# Editing a minibinder against a DUF35 protein

Our target was a DUF35 domain-containing protein from Actinomycetota, possibly one domain of a longer chain. The site combined an exposed strand edge with the neighboring sheet face and its surrounding loops.

The target: MTGPASHPPWCDLSRCGVAPDRPTGTHCSRLVVLGPYPPSTVVAEVSVAQGPPVPGYPWSGRPFVAVALGDGEGEDELCLTPLPVAMASGLGRVLIGFAREVEQ

The starting minibinder, 73 residues long: SRFLLAEPIEVRGRVYLVTLDPSGTMRARLLTPAEVRDPSVVRRAAPPVVPMSAETRAILRDRSRNLLEAHLR

Predicted structure:
């Protein structure tokens, strides 16, 4: 198979926006959904994405971690924040650290 | 400041007002049936968008559609 768009190893082919007929789409990973954890209604949705090069766009051709935090009952709105890979990694470590401090 | 994208995008039969700010944060709000029937209401509410080529705008729109579809429950 000579698919013109190779897929990154993290790509979920069932969710990916790149196909032989859409070689300039956006690669997407599986979606990880966390929560809610009552009494909070907050749900976190996390994935990885990589779109094509776009002049003047900060994520031109670069993979990023996409994070959405929102009310699990509010299906009408989505706010998706892109994180550089290094920031996503650091944020994960900090979140774990603070959660451990609270649990002591 | 001005947005990179601010327009209606259809995914799975539903239409969302999608905005993309300069940092790359995407917001999507589901449009009511009334808003879908009268796009001038949405156009008046949409934030200003920076000038860009039609090709670049189409790429950002397609990227936003793909991300929205991937994150819809």
């Amino acid at each position: 198979m000579t698919g013109p768009a190779s897929h990154p190893p993290w790509c979920d082919l069932s969710r990916c926006g790149v196909a032989p007929d859409r070689p300039t789409g956006t690669h997407c990973s599986r979606l990880v959904v966390l929560g809610p954890y009552p009494p909070s209604t907050v749900v976190a949705e996390v994935s990885v994405a990589q779109g094509p090069p776009v002049p003047g766009y900060p994520w031109s051709g670069r993979p990023f971690v996409a994070v959405a935090l929102g009310d699990g009952e509010g299906e009408d709105e989505l706010c998706l924040t892109p994180l550089p890979v290094a920031m996503a990694s650091g944020l994960g470590r900090v979140l774990i650290g603070f959660a451990r401090e609270v649990e002591q | 400041s001005r947005f990179l994208l601010a327009e209606p995008i259809e995914v799975r039969g539903r239409v969302y007002l999608v905005t993309l700010d300069p940092s790359g944060t995407m917001r999507a709000r589901l449009l009511t049936p009334a808003e879908v029937r009268d796009p001038s209401v949405v156009r008046r509410a949409a934030p200003p968008v920076v000038p860009m080529s039609a090709e670049t705008r189409a790429i950002l729109r397609d990227r936003s559609r793909n991300l929205l579809e991937a994150h819809l429950r």

The binder's third strand paired with target residues D76 to L80, while its third helix lay across the target's V54, Y57, F64 and T26. All structures and outcomes here came from prediction, with no affinity measured. Each mutant was compared with the parent, the best design so far.

## L30K

We begin on the binder's third strand, where L30 made a backbone hydrogen bond with target D76 and rested against it. With lysine there, computed binding held steady. Both contacts survived, and the positive charge formed no salt bridge with the aspartate.

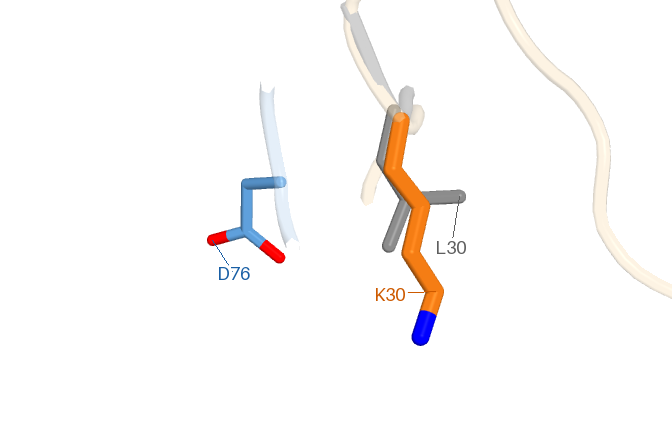
L30K beside target D76, with the old side chain gray, the new one orange and the target blue. Dashes in these pictures mark polar contacts in a single prediction; the text follows the consensus of the predictions, so the two can differ.

## T56Y

On the binder's third helix, T56 only grazed target V54. The tyrosine mutant ranked about level with the parent. Its ring reached target V54 and P55, and contacts shifted elsewhere along the helix, so touching more surface was evidently not enough.

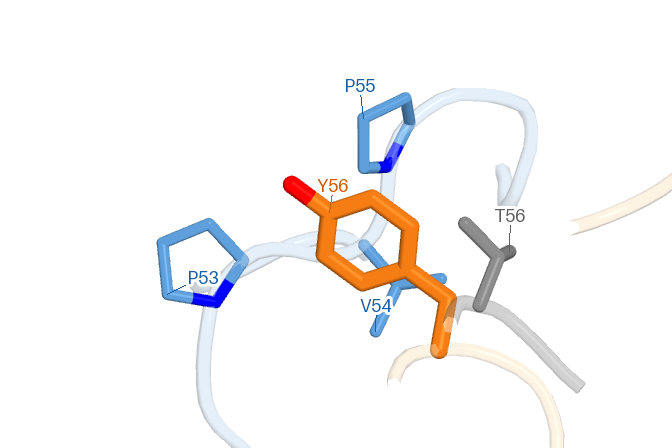
T56Y with target P53, V54 and P55.

## N66D

Farther along that helix, N66 leaned on target T26. Aspartate brought a predicted gain, and this mutant became the parent. D66 added a salt bridge to target R22 and a hydrogen bond to the T26 backbone, while binder R63 bonded to the backbone of target P52. Any of these might have helped.

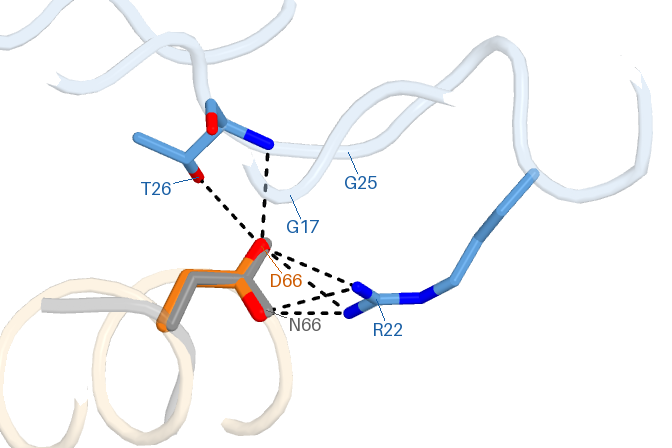
N66D among target G17, R22, G25 and T26.

## L30R

Back on the strand, binder L30, still paired with target D76, became arginine. The predicted effect was neutral. R30 held D76 as leucine had, again without a salt bridge, suggesting that the backbone mattered more here than charge.

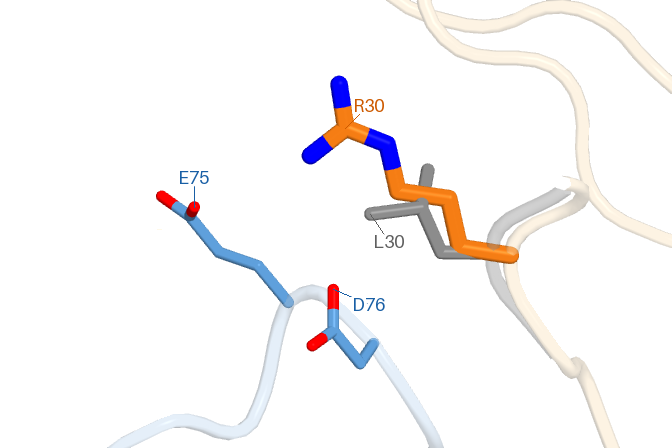
L30R near target E75 and D76.

## D66S

Serine then replaced binder D66, which touched target R22 and T26. Predicted affinity rose, and the edit was carried forward.

The salt bridge disappeared, but S66 kept the hydrogen bond to the T26 backbone and nestled against target G25 and T26. Binder I59 and D62 now reached target T24, although binder R63 gave up contacts with target G51, P52 and W59. A smaller side chain probably let the helix settle against the T24 loop. Notice that aspartate and serine both outranked asparagine, and both made the T26 hydrogen bond.

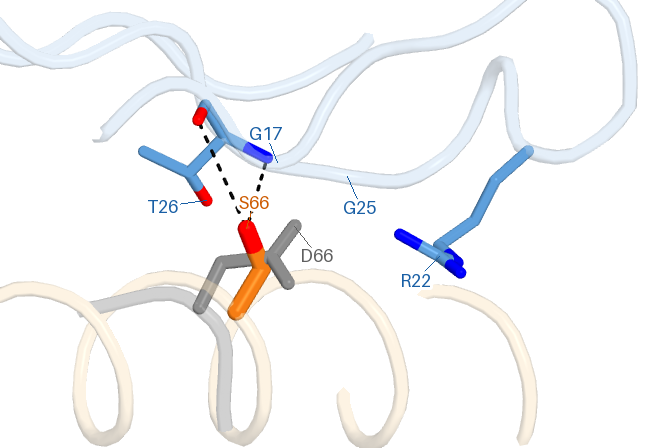
D66S with target G17, R22, G25 and T26.

## L68Y

L68, on the binder helix, had only a glancing contact with target L78. Tyrosine sent computed binding sharply down. No reliable bound arrangement emerged, so the contacts offered no explanation; perhaps the larger ring did not fit.

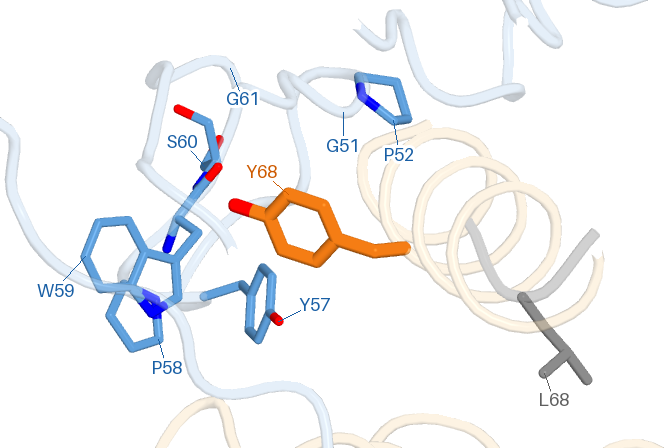
L68Y laid onto the parent's pose, near target G51, P52 and Y57 through G61.

## A28R

Binder A28 sat within the paired strand, bonded backbone to backbone with target L78. Arginine caused a large predicted loss. Yet R28 kept that bond, pressed against L78 and hydrogen-bonded to the backbone of target E75, while binder R63 lost its packing against target P52. These changes hardly explained so large a drop, though the long, charged side chain may have been difficult to accommodate.

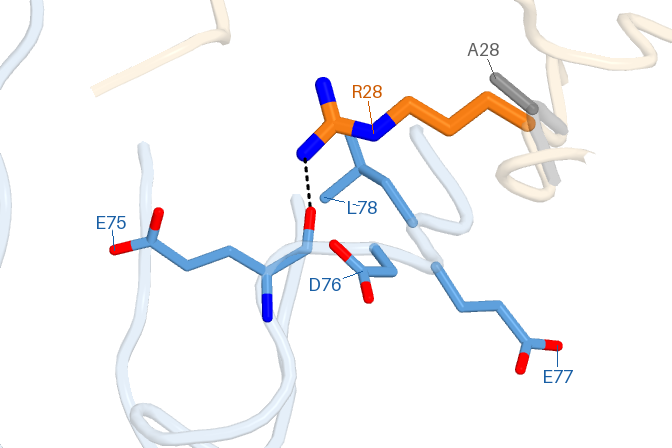
A28R alongside target E75, D76, E77 and L78.

## R63K

In the binder helix, R63 used its backbone to bond with target T24 and T26. It also lay against target P52 and Y57, hydrogen-bonding to the latter. Lysine left predicted affinity essentially unchanged. It reproduced all those contacts, as another long, flexible, positive residue plausibly would.

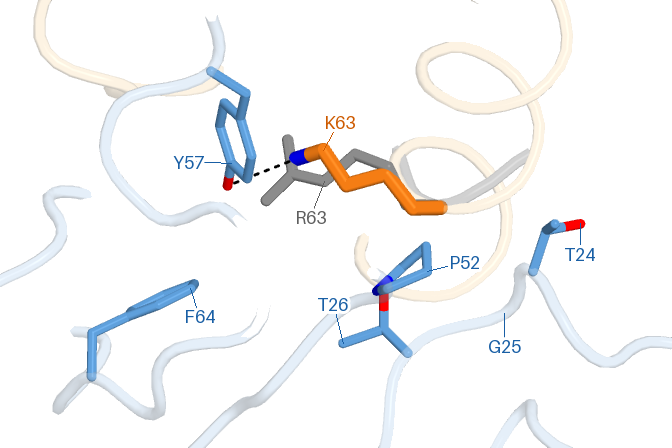
R63K amid target T24, G25, T26, P52, Y57 and F64.

## R63P

The same binder arginine, spanning target T24, T26, P52 and Y57, next became proline. This mutant ranked far lower, and the complex could not be modelled with confidence. Proline lacks a backbone amide hydrogen and tends to bend helices, so it probably distorted a segment that held the target loop.

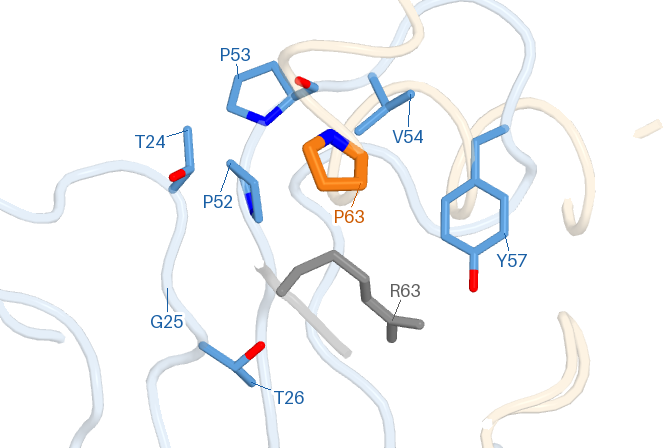
R63P superimposed on the parent's pose, with target T24 through T26, P52 through V54, and Y57.

## D62E

Next door, binder D62 touched target T24 and hydrogen-bonded to it. Lengthening it to glutamate gave neither a predicted gain nor a loss. E62 stayed against T24 without the hydrogen bond, which therefore seemed dispensable.

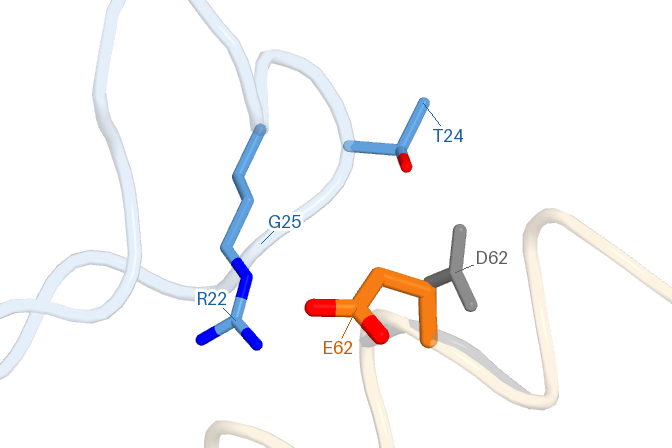
D62E beside target R22, T24 and G25.

## I59Y

A helical turn earlier, binder I59 also rested on target T24. The predicted effect of tyrosine was strongly negative. Y59 met target V54 instead, and binder D62 and R63 lost their hold on T24 too. The bulky ring likely pushed the helix away from that loop.

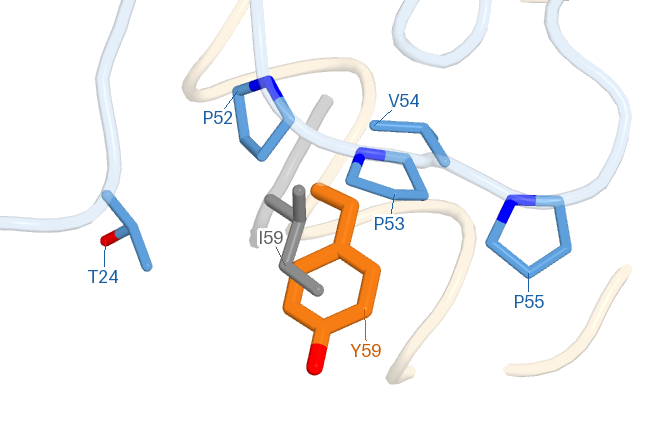
I59Y with target T24 and P52 through P55.

## R29W

On the binder strand, R29 just brushed target D76 and E77. With tryptophan, predicted affinity fell steeply. There was no trustworthy pose to inspect. Added bulk, or the removal of a positive charge beside acidic residues, might have unsettled the pairing.

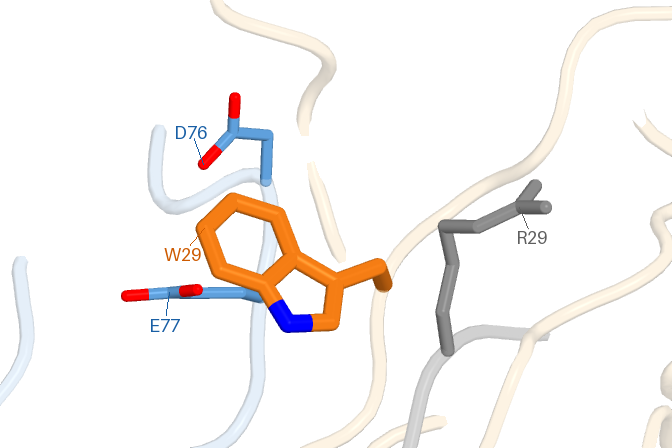
R29W next to target D76 and E77.

## I59L

Leucine was the next replacement for binder I59, the neighbor of target T24. This mutant ranked about the same as the parent. L59 reached target V54 while keeping T24, supporting the idea that tyrosine's trouble lay in losing that loop.

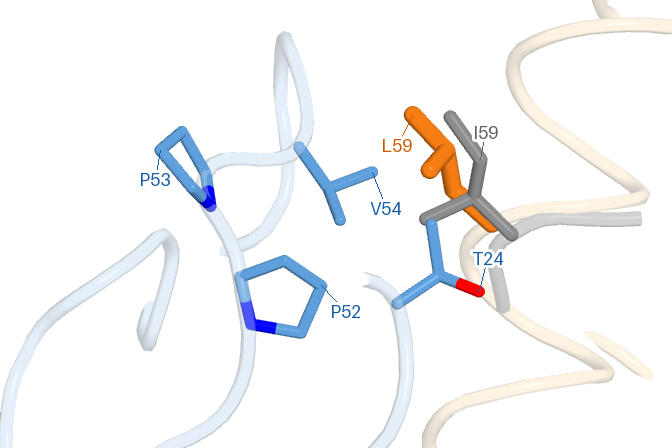
I59L with target T24, P52, P53 and V54.

## L30A

Binder L30, lying against target D76, was trimmed to alanine. Computed binding scarcely moved. The backbone bond and packing persisted, and binder R14 gained a salt bridge to D76. With leucine, lysine, arginine and alanine all comparable, this position appeared to work mainly through its backbone.

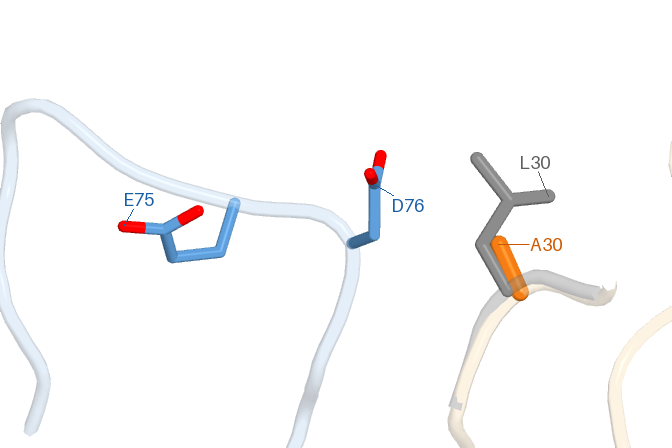
L30A beside target E75 and D76.

## R63M

Methionine replaced binder R63, whose partners were target T24, T26, P52 and Y57. Computed binding went up, making this mutant the parent.

M63 retained the backbone bonds and the packing against P52 and Y57, dropped the Y57 hydrogen bond, and added contact with target G51. A flexible, nonpolar chain probably suited this surface of glycine, proline and aromatic ring better than the charged tips of arginine or lysine.

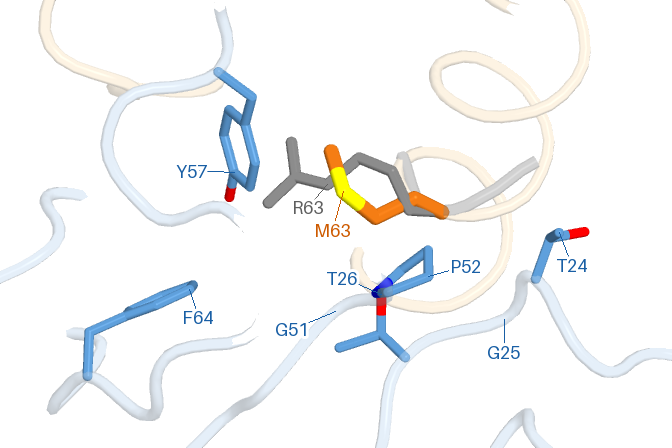
R63M among target T24 through T26, G51, P52, Y57 and F64.

## M63E

Binder M63, tucked against target G51, P52 and Y57 and bonded to T24 and T26, then became glutamate. The result was a predicted loss. E63 lost the T24 bond and P52 packing, although binder I59 and L67 picked up target V54 and F64, respectively. A carboxylate was likely costly to shield from water on this largely nonpolar patch.

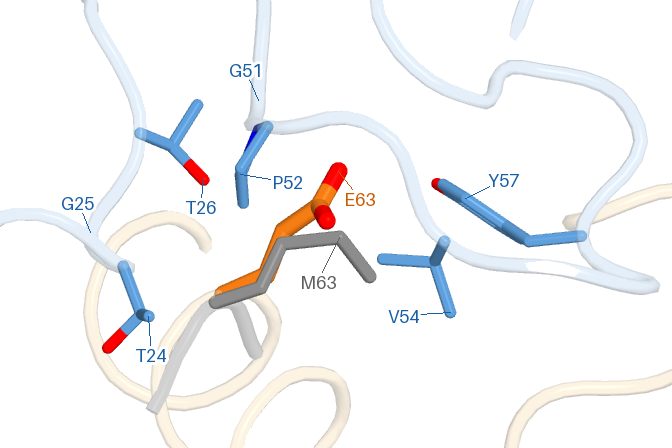
M63E with target T24 through T26, G51, P52, V54 and Y57.

## N66S+R63M and what the target wanted

The best design was N66S+R63M, with serine reached by way of aspartate. It ranked far higher than the start, and its interface was predicted with confidence.

Its sequence: SRFLLAEPIEVRGRVYLVTLDPSGTMRARLLTPAEVRDPSVVRRAAPPVVPMSAETRAILRDMSRSLLEAHLR

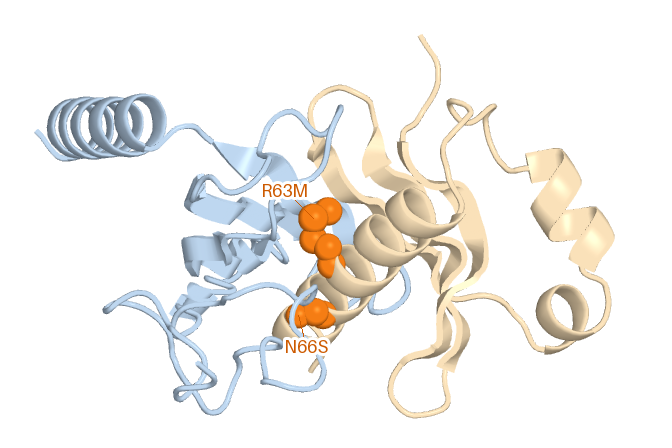
The final complex, with the target pale blue, the binder pale orange and the N66S+R63M side chains as orange spheres.

So what did the predictions favor? They favored a binder strand whose M26, A28 and L30 backbones paired with target L80, L78 and D76. Around it, binder L4, L20 and L60 covered target Y57, L67 and H71 met target L80, and R73 formed a salt bridge with target E45, though no edit tested those surrounding residues.

On the binder helix, they favored a small hydrogen-bonding residue at 66 against target G25 and T26, a flexible nonpolar one at 63 against G51, P52 and Y57, and isoleucine or leucine at 59 against T24. Binder positions 30, 56 and 62 tolerated the replacements tried. The predictions argued against proline or glutamate at 63, tyrosine at 59 or 68, arginine at 28 and tryptophan at 29. Even where the original side chain scarcely met the target, added bulk could bring a large predicted loss.